# A helical minibinder on the helix and sheet of a DUF3303 protein

The binder covers a largely nonpolar surface where a helix lies beside several strands in the target, a bacterial DUF3303 domain-containing protein. Aliphatic and aromatic side chains make up much of this patch, with a few charged groups among them.

Target sequence: MYFMNICTWSPEDEKEVEKRRANWKWPKGVNVICEFIDLQGCRAINVIEADASGLIASRKSWIDVMLFETFPVHPFGASKDLLKK

Starting minibinder, 80 residues: MRREILDLLISIFERLIDLYERYPSEEVYEFIGELFIEGFKLAKEENAPEEDFEEAYEVFEDFFGDNPAMVEEVLKILNS

Co-folded model of the target and the binder:
Amino acid sequence: MYFMNICTWSPEDEKEVEKRRANWKWPKGVNVICEFIDLQGCRAINVIEADASGLIASRKSWIDVMLFETFPVHPFGASKDLLKK
Amino acid sequence: MRREILDLLISIFERLIDLYERYPSEEVYEFIGELFIEGFKLAKEENAPEEDFEEAYEVFEDFFGDNPAMVEEVLKILNS
């Protein structure tokens, strides 16, 4: 199942988030479709394909610094090629 | 923040339950069940407040209350 994740953090945590992301890897079994950082800071956006274990595991390292908005999505329009696999 | 963990979980559960009610499938049903299990495990590990567990459990029971195996598994987690 595909999920959109919108992650936000406080300006005070910007350097910690950046440092932590550089040393962090997505859990096994999570298929990262795209990952973007807001150029104005304090926000990141990703789309992943994951099972329930992977969805929860992907948050575990970040719950102390991030807020999440997460919702189910499905490949549409230009992204329909994701379904050819 | 412990409250944020369970608020996140409740939000995801409500979105997936609404999806299931509009478009029933065994795949979505099983995903919701697995998400409750993994979500309660994380919230327990992070010492979420009792009242937050009670709120999330009401959402869980409303959806899975007639599934004894699922209820037993979740209660095992909450009582660990």
């Amino acid at each position: 199942m595909y999920f959109m994740n919108i992650c936000t953090w406080s300006p005070e945590d910007e350097k910690e988030v950046e440092k932590r992301r550089a040393n962090w890897k997505w859990p096994k079994g999570v298929n990262v479709i795209c990952e973007f950082i807001d150029l104005q800071g304090c926000r990141a956006i990703n789309v992943i394909e994951a099972d329930a274990s992977g969805l929860i595991a992907s948050r575990k390292s970040w719950i102390d610094v991030m807020l999440f908005e997460t919702f189910p999505v499905h490949p549409f329009g230009a992204s329909k090629d994701l379904l050819k696999k | 923040m412990r409250r944020e963990i369970l608020d996140l979980l409740i939000s995801i559960f409500e979105r997936l339950i609404d999806l299931y009610e509009r478009y029933p499938s065994e795949e979505v049903y099983e995903f919701i069940g697995e998400l409750f299990i993994e979500g309660f495990k994380l919230a327990k590990e992070e010492n979420a407040p009792e009242e937050d567990f009670e709120e999330a459990y009401e959402v869980f029971e409303d959806f899975f209350g007639d599934n004894p195996a699922m209820v037993e598994e979740v209660l095992k987690i909450l009582n660990s």

The target's helix presents A52, S53, L55, I56, R59 and K60, flanked by the loop residues D51 and I63. Its strands supply M1, F3, A50 and the stretch from F68 to P72. The binder's first helix runs from target I63 to P72, while its second follows the target's helix and also reaches M1 and F3.

All structures and changes in binding described here come from computational prediction, with no laboratory measurement behind them. Each step makes one or more substitutions in the parent, the best design up to that point, and is compared with it.

## The site around target F3 and P72

The first step, F31->Y, is predicted to be tolerated, ranking about level with the parent. F31, on the binder's second helix, lies among target M1, F3, D51, A52 and L55. Tyrosine gives up L55 but forms hydrogen bonds to the backbone of A50, D51 and A52. These may only repay the cost of taking the hydroxyl out of water, and phenylalanine stays.

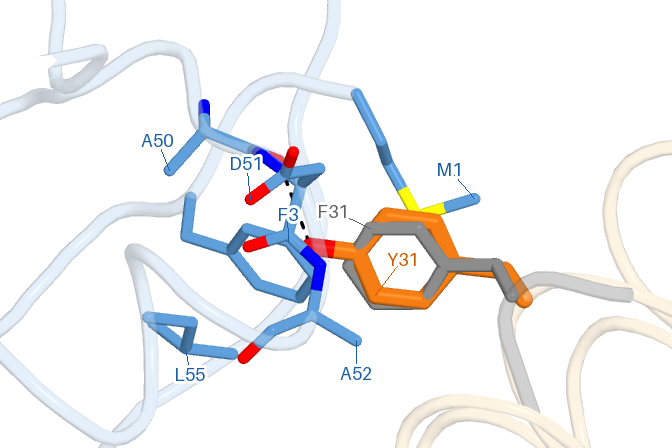
F31->Y among target M1, F3, A50, D51, A52 and L55, with the old side chain gray, the new one orange and target residues blue. Each close-up shows one of several predicted models, with close polar atoms joined by dashes; the text counts only contacts that most of the models share.

L16->S/E38->N is predicted to be severely damaging. In the parent, L16 of the first helix rests on target F3 and P72, and E38 of the second lies against S53 and I56. The variant cannot be placed reliably on the target and is dropped. Lost nonpolar surface at position 16 is a plausible cause, but the two effects cannot be separated.

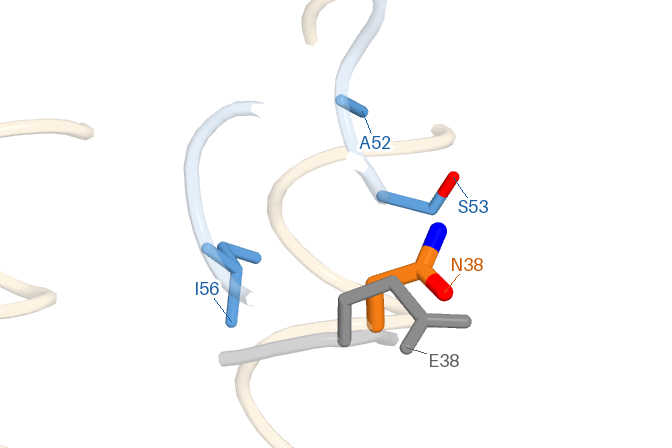
E38->N beside target A52, S53 and I56.

With R2->S/L19->A, the design is a better predicted binder and becomes the parent. Binder position 2, in a loop, has no lasting contact with the target in either form. On the first helix, L19 leans on target P72, which alanine only grazes. Elsewhere, binder E4 and L8 replace I5 against target I63 and binder V28 reaches M1, while binder E38 leaves I56 and binder E45 loses its salt bridge to K60. The binder seems to settle differently, though the contacts do not explain the gain and neither substitution can take sole credit.

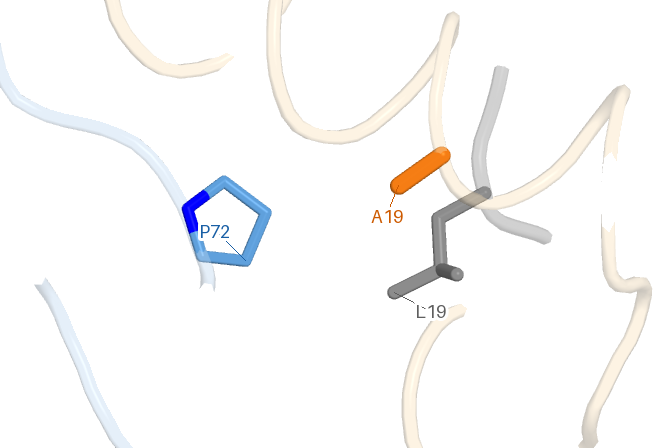
L19->A next to target P72.

## Along the target's helix

I12->L/L42->H ranks far worse and is set aside. At position 12 of the first helix, leucine touches target L55 and T70 just as isoleucine does. On the second helix, histidine keeps the contact of L42 with target I56 and swaps packing against K60 for a hydrogen bond, while binder L8 loses I63. Altered branching at 12, a polar ring at 42, or both could be responsible.

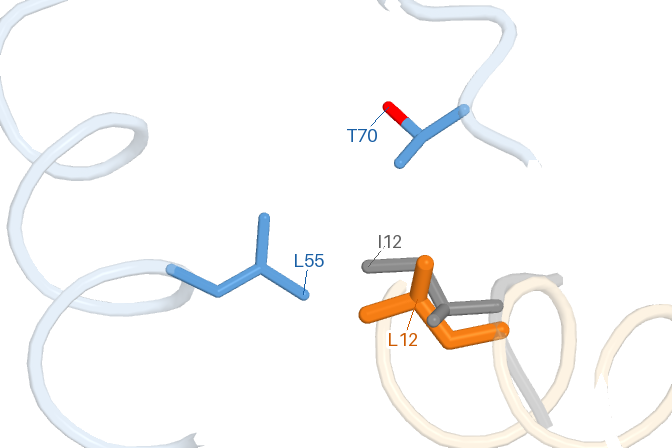
I12->L against target L55 and T70.

Predicted binding is weaker with L35->Y, so leucine stays. In this parent, L35 of the second helix touches target I56. Tyrosine extends to A52 and L55 as well, but binder V28 loses target M1. The larger ring may gain its local contacts at the expense of how the rest of the helix sits.

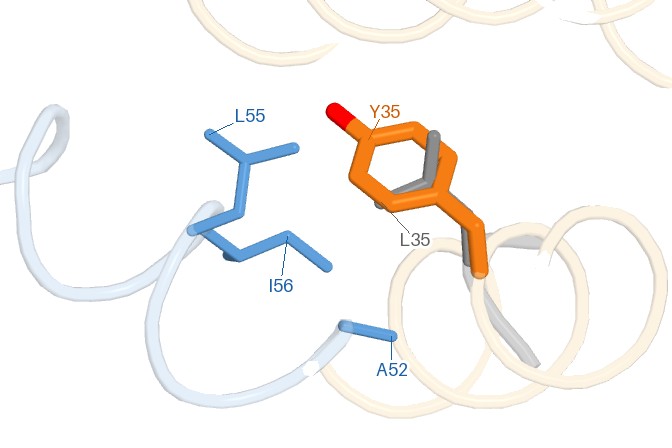
L35->Y with target A52, L55 and I56.

The pair F31->L/E46->W is predicted to impair binding greatly and is not kept. It removes both the ring that lies against target M1, F3 and L55 and the salt bridge that binder E46, on the second helix, now makes with K60. No dependable bound arrangement emerges, and this step alone cannot say which loss matters more.

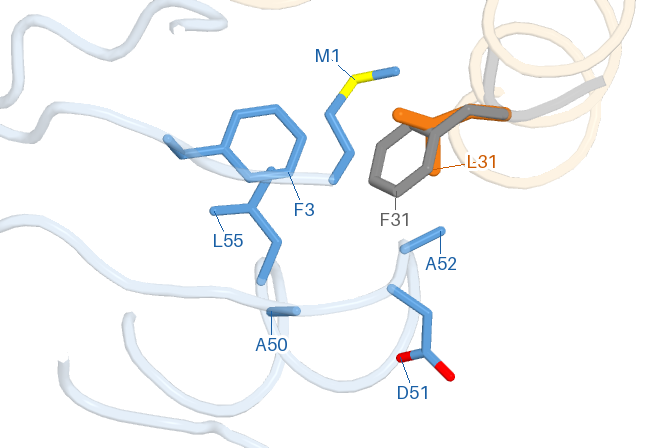
F31->L among target M1, F3, A50, D51, A52 and L55.

## The track of the binder's first helix

R15->W gives a poorer predicted binder, and the parent stands. Arginine forms a salt bridge with target E69 and lies against F71, whereas tryptophan rests on E69 and T70. Binder A19 gains target P72, but binder I12 loses T70 and binder V28 loses M1. The indole cannot pair with a negative charge as arginine does, and its bulk may displace neighbouring packing.

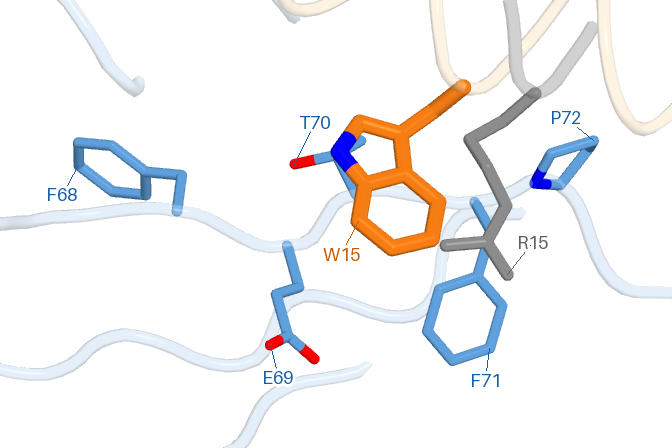
R15->W beside the target strand from F68 to P72.

E4->F ranks worse and is discarded. Both side chains touch target I63, but with phenylalanine present, binder L8 shifts from I63 to I56. A more hydrophobic partner for I63 thus brings no predicted benefit here, perhaps because it disturbs L8.

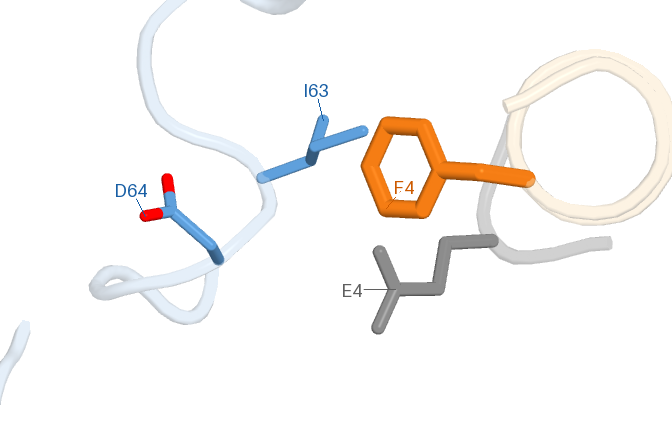
E4->F near target I63 and D64.

For L16->D, predicted binding is far weaker, and leucine is retained. Leucine spans target F3 and P72, while aspartate reaches only F3. A carboxylate is costly to strip of water, and neither of these nonpolar side chains offers it a hydrogen bond. A need for hydrophobic bulk here would also fit the earlier variant containing serine.

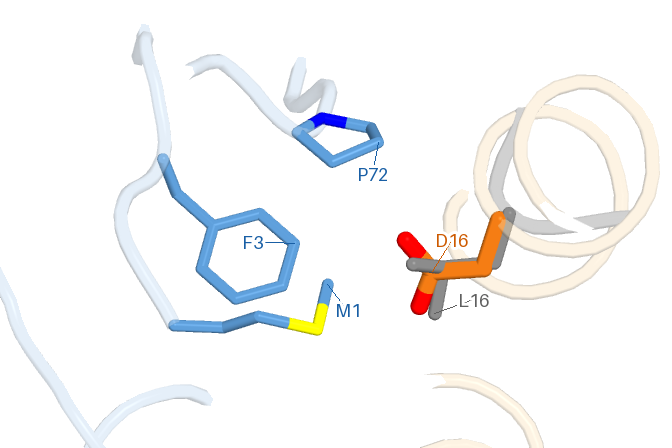
L16->D with target M1, F3 and P72.

## The contact face of the binder's second helix

On its own, F31->L is predicted to be highly damaging and is rejected. The parent's ring fits among target M1, F3, D51, A52 and L55, whereas the leucine variant has no trustworthy placement. This substitution is therefore enough for a large loss without E46->W. Since tyrosine is tolerated, the site appears to need the size and flat face of an aromatic ring, beyond simple hydrophobicity.

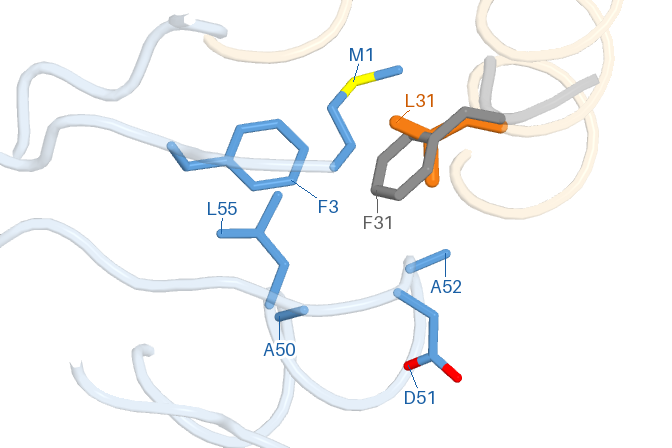
F31->L at the site formed by target M1, F3, A50, D51, A52 and L55.

L35->V is predicted to impair binding, leaving the parent unchanged. The shorter side chain touches target A52 in place of I56. With tyrosine also ranking worse, the likely preference is for a nonpolar residue of intermediate size, long enough to reach I56 without crowding the interface.

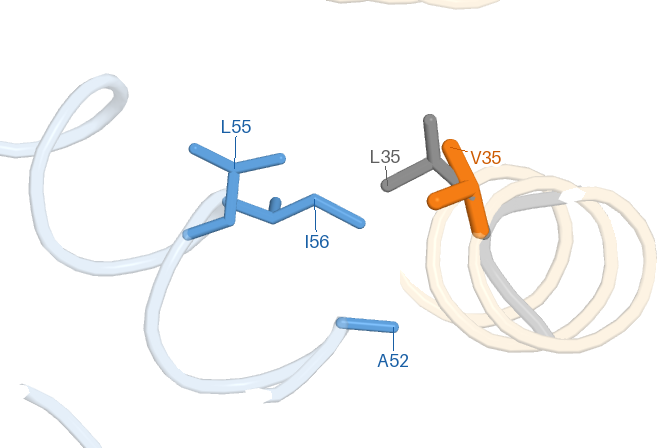
L35->V beside target A52, L55 and I56.

G39->V is predicted to be strongly advantageous and is carried forward. Like glycine, valine at this second-helix position only brushes target I56. The new contacts appear on the first helix, where binder I5 meets target R59 and I63 and binder R15 adds packing against E69. Local contacts do not account for so large a gain. Replacing a flexible glycine may steady the helix or fill space within the binder, helping both helices to sit on the target.

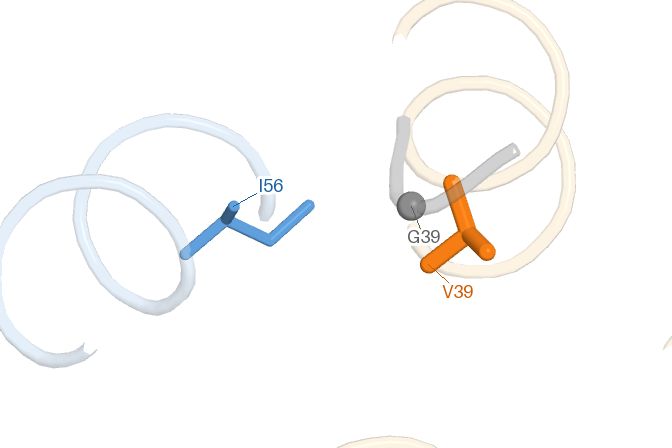
G39->V near target I56.

## The margins of the interface and beyond

I5->L is predicted to improve binding, and this variant becomes the parent. Either isomer, near the start of the first helix, lies against target R59, K60 and I63, so the partners alone do not explain the difference. Leucine generally suits a helix better than the beta-branched isoleucine, and it may also fit more closely along the aliphatic stems of R59 and K60.

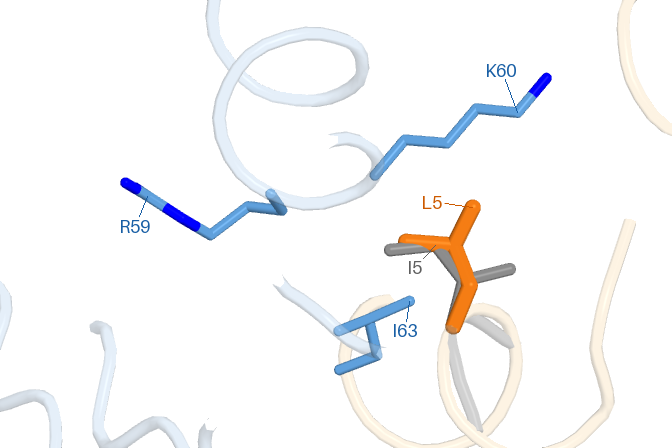
I5->L against target R59, K60 and I63.

Predicted binding is essentially unchanged by E27->Y, which is not adopted. Glutamate, early in the second helix, already touches target M1. Tyrosine preserves that contact and adds a hydrogen bond to the M1 backbone. At the end of the target chain, where water probably competes freely, such a bond may be worth little.

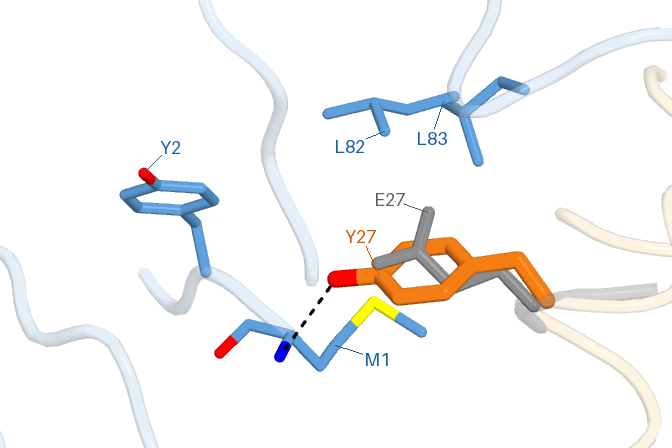
E27->Y with target M1, Y2, L82 and L83.

D66->E ranks about the same as the parent, so aspartate remains. Neither residue in this binder loop makes a persistent contact with the target. A neutral result is reasonable for a substitution that keeps the charge and adds only a methylene group away from the interface.

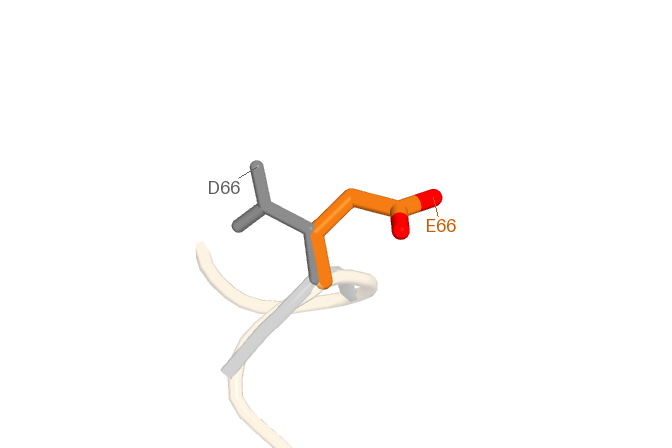
D66->E, with no target residue near enough to be drawn.

## Around target A52

L35->R makes a much poorer predicted binder and is not taken up. In the current parent, leucine sits against target A52, L55 and I56, but the arginine variant cannot be positioned with any certainty. A long, charged side chain probably suits neither the space nor the chemistry of this nonpolar patch. The predicted penalty is larger than those for tyrosine and valine in an earlier parent.

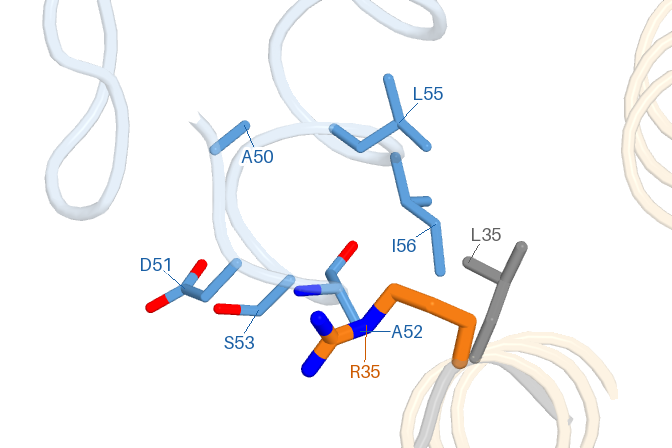
L35->R, overlaid on the parent's pose, with target A50, D51, A52, S53, L55 and I56.

The substitution E38->D is predicted to be tolerated, with no clear gain, and glutamate is kept. E38 lies against target A52 and S53, whereas the shorter aspartate forms a hydrogen bond to the S53 backbone. The two ways of meeting the start of the target's helix appear to be of similar value.

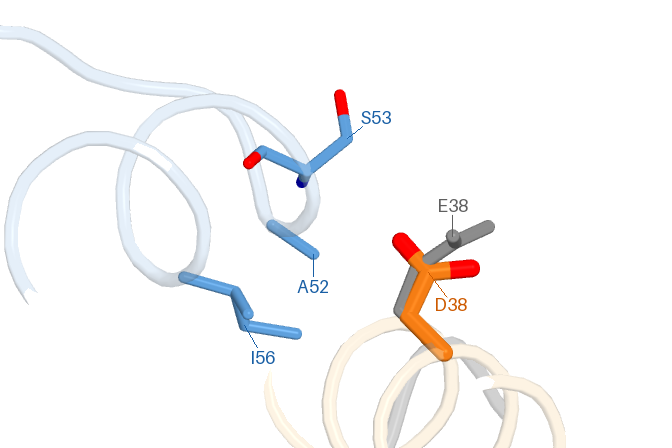
E38->D next to target A52, S53 and I56.

Made again in the current parent, F31->Y leaves the ranking much as it is, and phenylalanine stays. Tyrosine retains target M1, F3 and D51, gives up A52 and L55, and reaches A50, with hydrogen bonds to the backbone of A50 and D51. Agreement between two backgrounds supports the inference that the ring matters and the hydroxyl adds little overall.

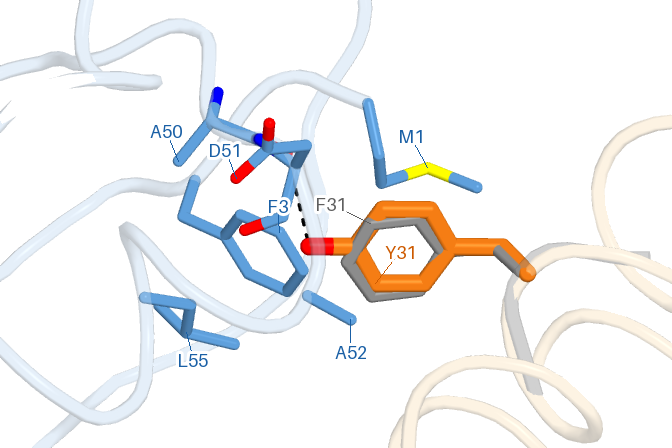
F31->Y surrounded by target M1, F3, A50, D51, A52 and L55.

## The interface as a whole

The best design of the series carries R2->S/I5->L/L19->A/G39->V. It ranks far better than the starting design, and its interface is predicted with confidence.

Final sequence: MSRELLDLLISIFERLIDAYERYPSEEVYEFIGELFIEVFKLAKEENAPEEDFEEAYEVFEDFFGDNPAMVEEVLKILNS

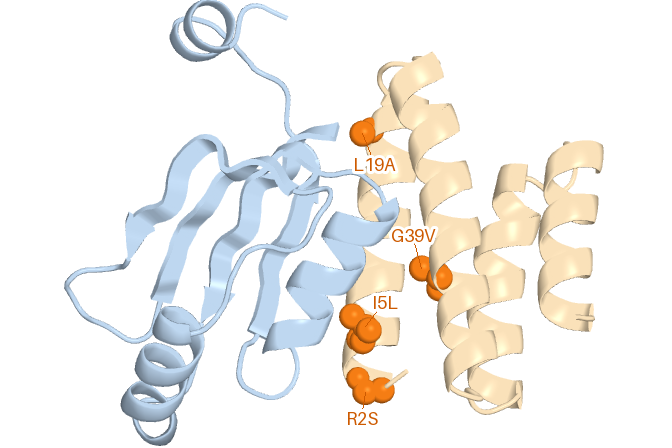
The final complex, with the target pale blue, the binder pale orange and the side chains that differ from the start as orange spheres.

Against this target, the predictions favor two helices that present a closely fitted nonpolar face. The clearest preferences are an aromatic ring at binder position 31 against target M1 and F3, leucine at 35 on A52, L55 and I56, and a hydrophobic residue such as leucine at 16 across F3 and P72. Leucine is preferred to isoleucine at 5, beside target R59, K60 and I63. Binder L8 and I12 continue this face toward target F68 and T70, although neither is varied alone. Valine is strongly favored over glycine at 39, despite scarcely meeting the target.

Charged residues fit where the target offers a counter-charge, as in the modelled salt bridges from binder R15 to target E69 and from binder E46 to target K60. Binder positions 27 and 38 allow some variation, and the small residues at 2 and 19 are favored as a pair.

The predictions argue against aspartate at 16 or arginine at 35, where charge meets nonpolar surface, and against losing the ring at 31. They also disfavor a smaller or bulkier residue at 35, large aromatics at 4 and 15, and I12->L combined with L42->H. Added hydrogen bonds bring no clear predicted gain in this series, so the size and shape of the nonpolar side chains deserve attention first.